The starting design was a small, three-helix binder set against a coil containing protein from an unclassified Caudoviricetes virus.

Target sequence: MAHIKGDYNGEWFNLNAESGITTGTAMKLQNQGTYRVVLQESTTEPLQSDWSGEFMTSLLEEEPSKIITEGSATIWARSSVNSTVSIFAQEI

Starting binder: SRPEWLEGLQGFLRIAQENAEQNFRALEGKSPAERRRILEQQARAAAVPIEVIRARIAAVSDPADRRLLERALEVFERHHERLMRELQ

Structure prediction before any mutation:
Amino acid sequence: MAHIKGDYNGEWFNLNAESGITTGTAMKLQNQGTYRVVLQESTTEPLQSDWSGEFMTSLLEEEPSKIITEGSATIWARSSVNSTVSIFAQEI
Amino acid sequence: SRPEWLEGLQGFLRIAQENAEQNFRALEGKSPAERRRILEQQARAAAVPIEVIRARIAAVSDPADRRLLERALEVFERHHERLMRELQ
């Protein structure tokens, strides 16, 4: 398991690389930060203008967690607001 | 039974306070113009969880849950107040 904490300047970052969890590993993600996080499964880094994907709400809202199934491509993440992020990641 | 957002909230409030400090430290490396732009974005977005917490306090019947939500409100209101101070 891992806890991703950092400042990514509001840009996409490679969640697998930052967590140390190998691409394709099933995992549970939970957003523990103040602001929503957008998730996109992609073999390449999404463009800065690309806001598509699913999102994890703050813990106070309905959907702070997502399950990533085994065999996924790289998971890219991005804070909805330029802020530091806090994401819990656990292999399942 | 309790929803996920309420379960474990006390532990997450401590994490939220730590994240706030890290966030303000990260701003120290930004130019004054960029810092202001970022703070304005954060301040607008930070109002959302405050409104959610207030609505949940109004709806909750369990006293222990209400106390936890009131503590959450204090944490998030304090964070929002600090964002506003940093903009001045």
């Amino acid at each position: 398991m891992a806890h991703i904490k950092g400042d990514y300047n509001g840009e996409w970052f490679n969640l697998n690389a930052e967590s140390g969890i190998t691409t394709g590993t099933a995992m549970k993600l939970q957003n523990q930060g103040t602001y929503r996080v957008v998730l996109q499964e992609s073999t390449t880094e999404p463009l800065q203008s690309d806001w598509s994907g699913e999102f994890m709400t703050s813990l106070l809202e309905e959907e702070p967690s997502k399950i990533i199934t085994e065999g996924s491509a790289t998971i890219w993440a991005r804070s909805s607001v330029n802020s530091t992020v806090s994401i819990f990641a656990q292999e399942i | 039974s309790r929803p996920e957002w309420l379960e474990g909230l006390q532990g997450f409030l401590r994490i939220a306070q730590e994240n706030a400090e890290q966030n303000f430290r990260a701003l120290e490396g930004k130019s004054p113009a960029e810092r202001r732009r970022i703070l304005e974005q954060q301040a607008r977005a930070a109002a959302v969880p405050i409104e959610v917490i207030r609505a949940r306090i109004a709806a909750v019947s369990d006293p222990a849950d209400r106390r936890l939500l009131e503590r959450a409100l204090e944490v998030f209101e304090r964070h929002h107040e600090r964002l506003m101070r940093e903009l001045q």

The binder's first helix reached the target's Lys5, Asp7, Gln30 and Gln32, while its second lay against Tyr35, Val81 and Asn82. All three helices touched the target's Leu60. All structures and binding effects described here were computed, not measured.

## Candidate 1

Tyrosine went in place of the binder's Phe12, which packed against target Gln30, Gln32 and Leu59. Glutamate replaced Gln42, which contacted target Tyr35 and Val81 and hydrogen-bonded to the Asn82 backbone. Predicted affinity was far lower, with no reliable binding pose. Glutamate's side chain cannot donate a hydrogen bond as glutamine's can, which may have mattered, but neither mutation was isolated.

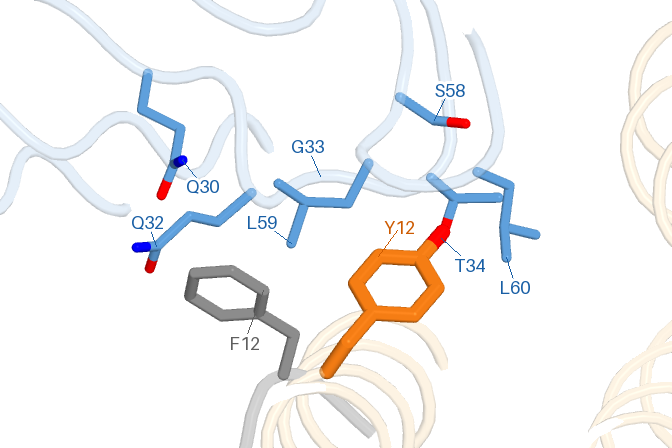
Tyrosine (orange) in place of Phe12 (gray), with target residues including Gln30, Gln32 and Leu59 in blue. The close-ups each come from a single predicted structure, whose polar contacts are dashed; the discussion ignores those that don't recur across predictions.

## Candidate 2

Asparagine replaced the binder's Lys30, a loop residue that formed a salt bridge with target Asp7 and a hydrogen bond with Asn9. Isoleucine replaced Ala45, which rested on target Tyr35. The pair was predicted to weaken binding greatly, and the binder's placement became uncertain. Lost charge pairing, crowding at Tyr35, or both could explain this.

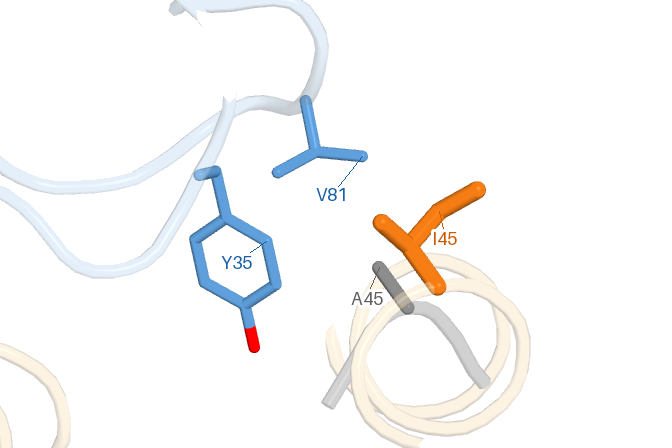
Isoleucine in place of Ala45, with target Tyr35 and Val81.

## Candidate 3

The only mutation was leucine in place of the binder's Ala45, against target Tyr35. This came out behind in the prediction, without a dependable pose. Leucine, like isoleucine, probably needed more room than the helix left beside the aromatic ring.

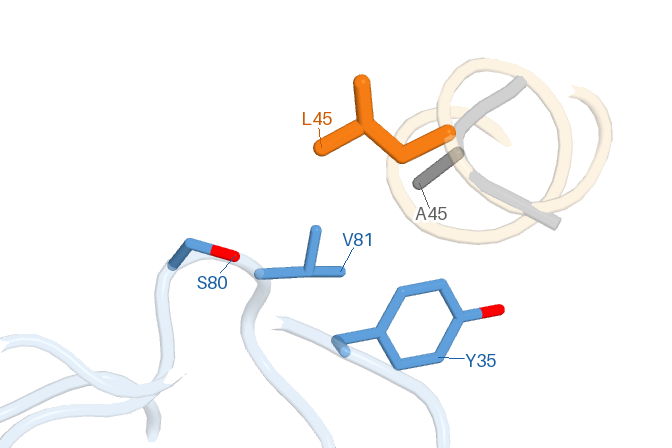
Leucine in place of Ala45, with target Tyr35, Ser80 and Val81.

## Candidate 4

Isoleucine went in place of Asn23, a residue on the binder's first helix that grazed target Ser83 and Thr84. Predicted affinity decreased, and no clear pose emerged. A branched hydrocarbon may have suited these hydroxyl-bearing neighbours less well than a small amide.

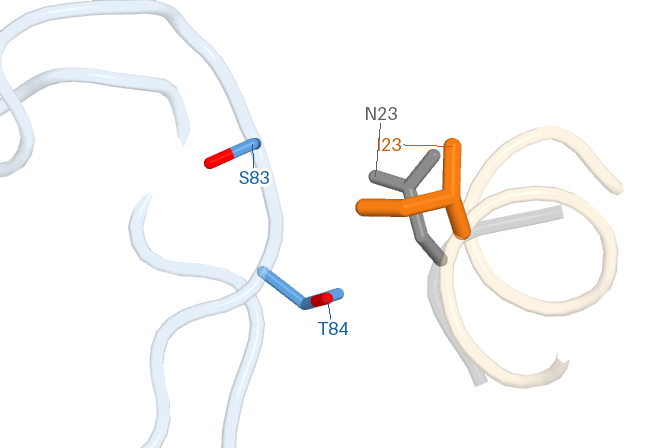
Isoleucine in place of Asn23, laid onto the earlier pose, with target Ser83 and Thr84.

## Candidate 5

Tyrosine replaced the binder's Phe12, beside target Gln30, Gln32 and Leu59, and leucine replaced Asn23, near Ser83 and Thr84. The modelled interaction got much weaker, leaving the pose unresolved. Leucine may have shared isoleucine's mismatch with the polar loop, though the two mutations could not be separated.

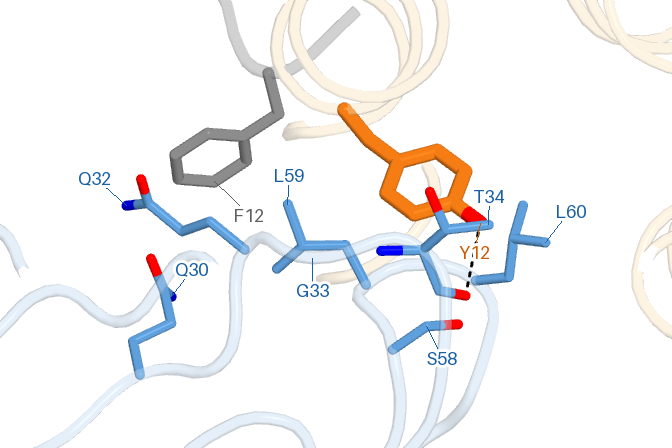
Tyrosine in place of Phe12, with target Gln30, Gln32, Leu59 and Leu60.

## Candidate 6

Lysine went in place of the binder's Glu4, which hydrogen-bonded to target Gln30 and Ser65. Predicted affinity was essentially unchanged, and the starting design remained the running best. Lys4 found no lasting partner. The binder's His79 gained a hydrogen bond to target Tyr35, while its Leu9 and Phe12 lost some packing, so gains and losses may have cancelled.

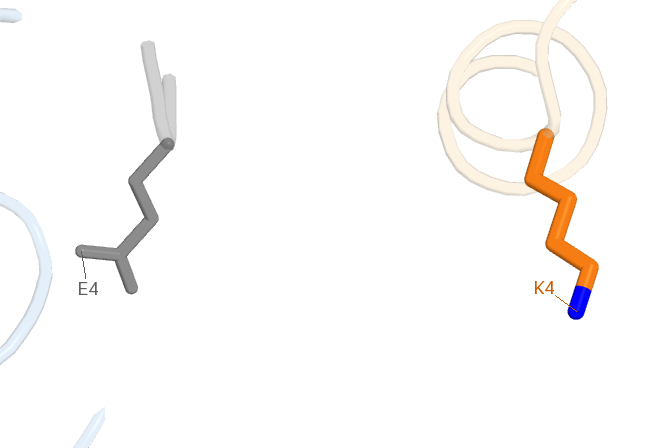
Lysine in place of Glu4, with the old binder laid onto the new pose and no target residue close enough to draw.

## Candidate 7

Tyrosine replaced the binder's Asn23, at the edge of target Ser83 and Thr84. Predicted affinity fell steeply, and the binder had no convincing placement. Despite its hydroxyl, tyrosine may have been too large to stand in for asparagine.

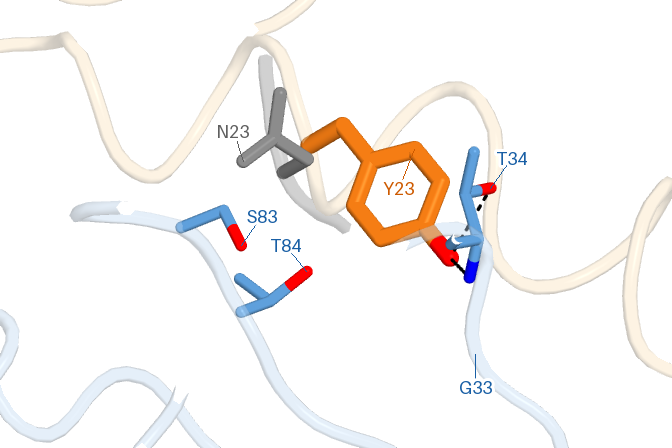
Tyrosine in place of Asn23, with target Gly33, Thr34, Ser83 and Thr84.

## Candidate 8

Histidine replaced the binder's Asn23, near target Ser83 and Thr84. Methionine replaced Arg56, which hydrogen-bonded to the backbone of target Leu60. This candidate came out far behind in the prediction, with its pose in doubt. Methionine's side chain lacks arginine's hydrogen-bond donors, but the histidine could also have been responsible.

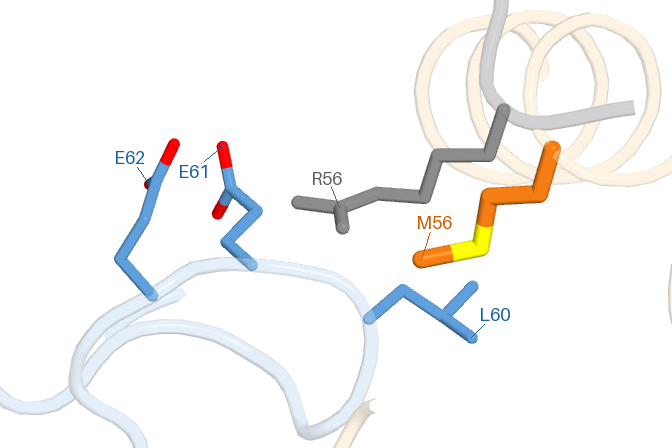
Methionine in place of Arg56, with target Leu60, Glu61 and Glu62.

## Candidate 9

Glycine went in place of the binder's Ile15, which brushed target Gln32 and Ser86, and alanine in place of Asn23, near Ser83 and Thr84. The mutations were predicted to weaken binding sharply, and no trustworthy pose resulted. Glycine may have loosened the first helix, while alanine removed a polar group.

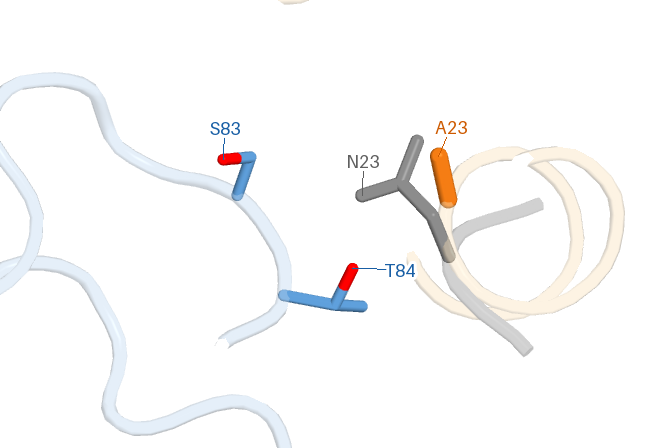
Alanine in place of Asn23, with target Ser83 and Thr84.

## Candidate 10

Histidine again replaced the binder's Asn23, beside target Ser83 and Thr84, now with isoleucine in place of His79, which lightly touched target Tyr35. Predicted affinity was much lower and the pose uncertain. Every replacement of Asn23 had now accompanied a predicted loss, suggesting that it mattered more than its faint contacts implied.

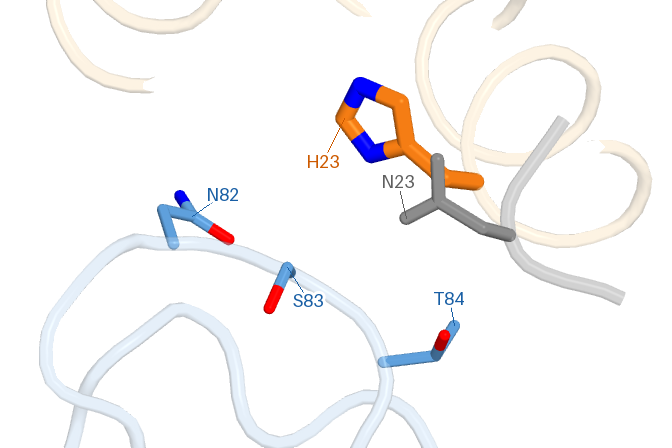
Histidine in place of Asn23, with target Asn82, Ser83 and Thr84.

## Candidate 11

Glutamine went in place of the binder's Glu4, the hydrogen-bond partner of target Gln30 and Ser65. Predicted affinity increased, making this the running best. Gln4 held no persistent contact. The binder's His79 gained a hydrogen bond to target Tyr35, Phe12 lost its packing on target Gln30 and Gln32, and Asn19 lost its bond to target Ser86. Lysine had caused similar shifts without benefit, so the contacts did not explain the gain.

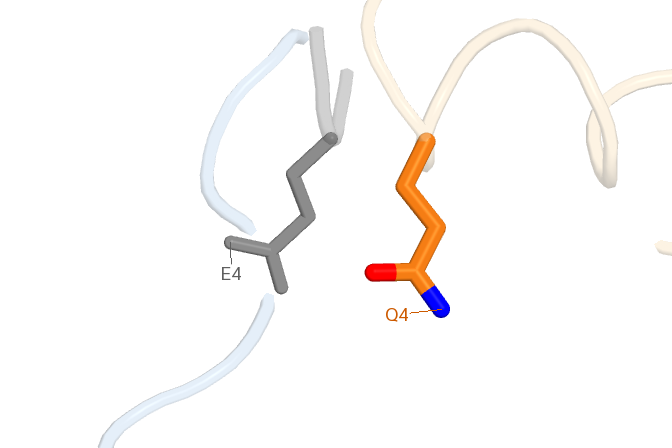
Glutamine in place of Glu4, with the old binder laid onto the new pose and no target residue within drawing range.

## Candidate 12

On the binder carrying Gln4, isoleucine replaced Ala20, which skimmed target Thr34, and valine replaced Pro49, which packed against target Glu61. The modelled interaction got weaker. Ile20 made no stable contact, and Val49 only grazed target Tyr35 and Leu60. The binder's Phe76 gained packing on target Thr34, but Gln42 lost its packing on Tyr35. The branched side chains may have shifted the helices unfavourably.

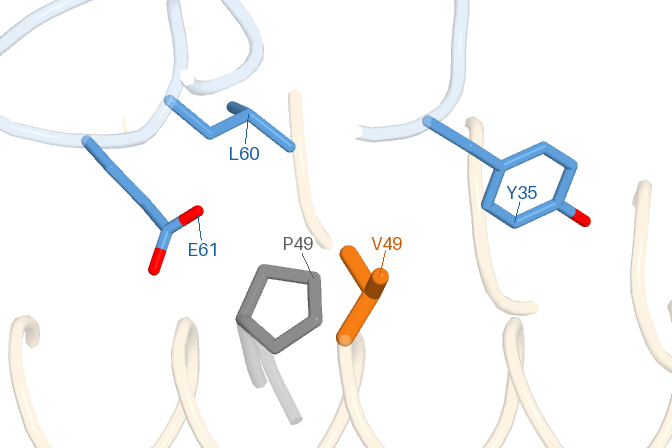
Valine in place of Pro49, with target Tyr35, Leu60 and Glu61.

## Candidate 13

Tyrosine went in place of the binder's Phe12, now packed on target Leu59, and glutamine in place of Pro49, against target Glu61. Predicted affinity was far higher, and both mutations joined the running best. Each kept the old packing and added a hydrogen bond, Tyr12 to target Gln30 and Gln49 to the target Thr34 backbone. The binder's Asn23 also bonded to target Thr84, and Ala72 packed on Leu60. Adding polar groups while preserving packing probably helped. Neither mutation could take sole credit, and Tyr12's earlier showings suggested that its partner mutation mattered.

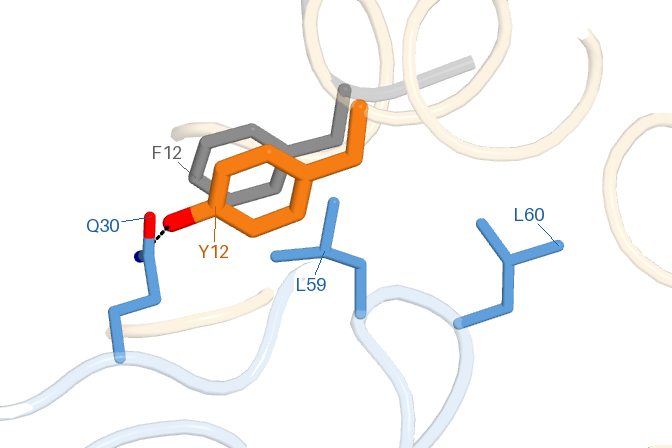
Tyrosine in place of Phe12, with target Gln30, Leu59 and Leu60.

## Candidate 14

Asparagine replaced the binder's Gly8, which had no regular target contact, and leucine replaced Ile15, which by now packed against target Gln32 and Leu59. The pair came out ahead in the prediction and was carried forward. Asn8 packed on target Leu59 and Pro64, while Leu15 retained Gln32. The binder's Tyr12, Glu18 and Ala26 gained contacts with target Leu60, Lys5 and Asp7 respectively, though its Trp5 lost contact with the Leu59 loop. Filling the space beside glycine may have helped, as may the greater helix preference of both new residues.

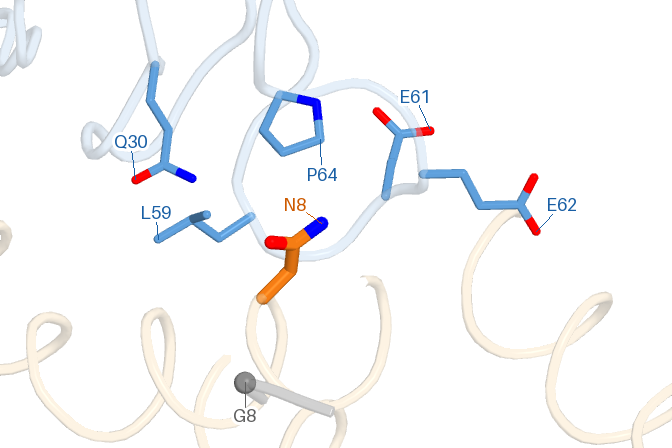
Asparagine in place of Gly8, with the old binder laid onto the new pose, beside target Leu59 and Pro64.

## Candidate 15

Phenylalanine went in place of the binder's Gln42, which contacted target Tyr35 and hydrogen-bonded to the Asn82 backbone. Predicted affinity decreased drastically, and no credible pose remained. Like glutamate earlier, phenylalanine offered no side-chain donor, which suggested that the amide was important.

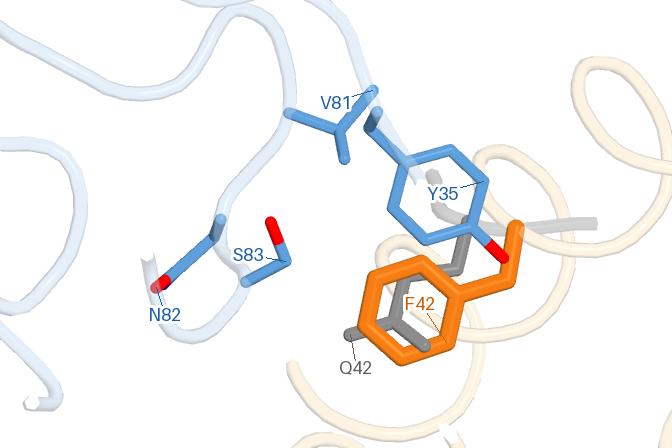
Phenylalanine in place of Gln42, with target Tyr35, Val81 and Asn82.

## Candidate 16

Arginine replaced the binder's Leu9, which packed on target Leu60, and tyrosine replaced Ile38, which packed on target Asn82. The modelled interaction got far weaker. Tyr38 kept Asn82 and reached target Ser83 and the Thr84 backbone, but Arg9 made no lasting contact. The binder's Leu13, Leu15 and Ala16 gained packing around target Leu59 and Leu60, while Asn8 and Tyr12 lost packing there. A charge at this hydrophobic patch may have displaced the first helix, although tyrosine could have contributed.

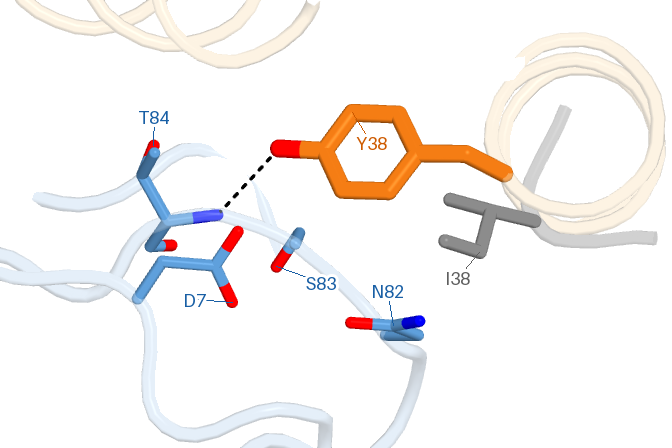
Tyrosine in place of Ile38, with target Asn82, Ser83 and Thr84.

## The design and its target

Candidate 14 was the best overall, with Gln4, Asn8, Tyr12, Leu15 and Gln49. Its predicted affinity was far higher than the starting design's, and its interface was modelled with confidence.

Final binder: SRPQWLENLQGYLRLAQENAEQNFRALEGKSPAERRRILEQQARAAAVQIEVIRARIAAVSDPADRRLLERALEVFERHHERLMRELQ

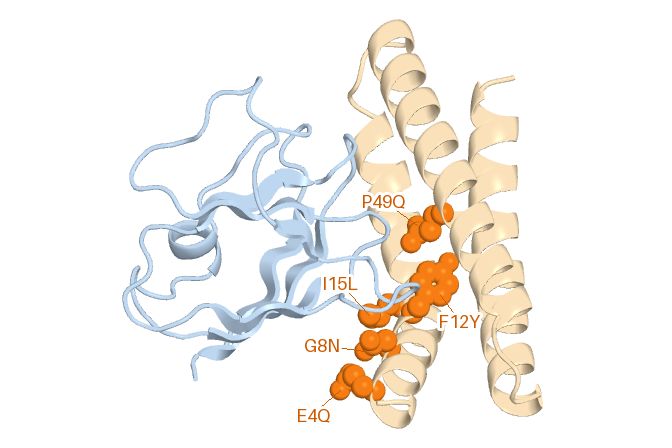
The final complex, with the target pale blue, the binder pale orange and the mutated side chains as orange spheres.

The predictions favoured hydrophobic cover for the target's Leu59 and Leu60, supplied by the binder's Leu9, Tyr12, Ile53 and Phe76, with Asn8 at the edge. Around target Tyr35 and Asn82, they favoured a small Ala45 and the amide of Gln42, supported by hydrogen bonds from the binder's Gln41 and His79. The binder's Glu18, Lys30 and Arg56 supplied opposite charges to target Lys5, Asp7 and Glu62, while its Asn19 and Arg56 bonded to the target backbone.

The predictions also favoured keeping the binder's Asn23, a neutral glutamine at position 4, and Tyr12 paired with Gln49. They argued against bulk at position 45, against losing the amide at 42 and, less certainly, against a charge at 9 or glycine within the first helix.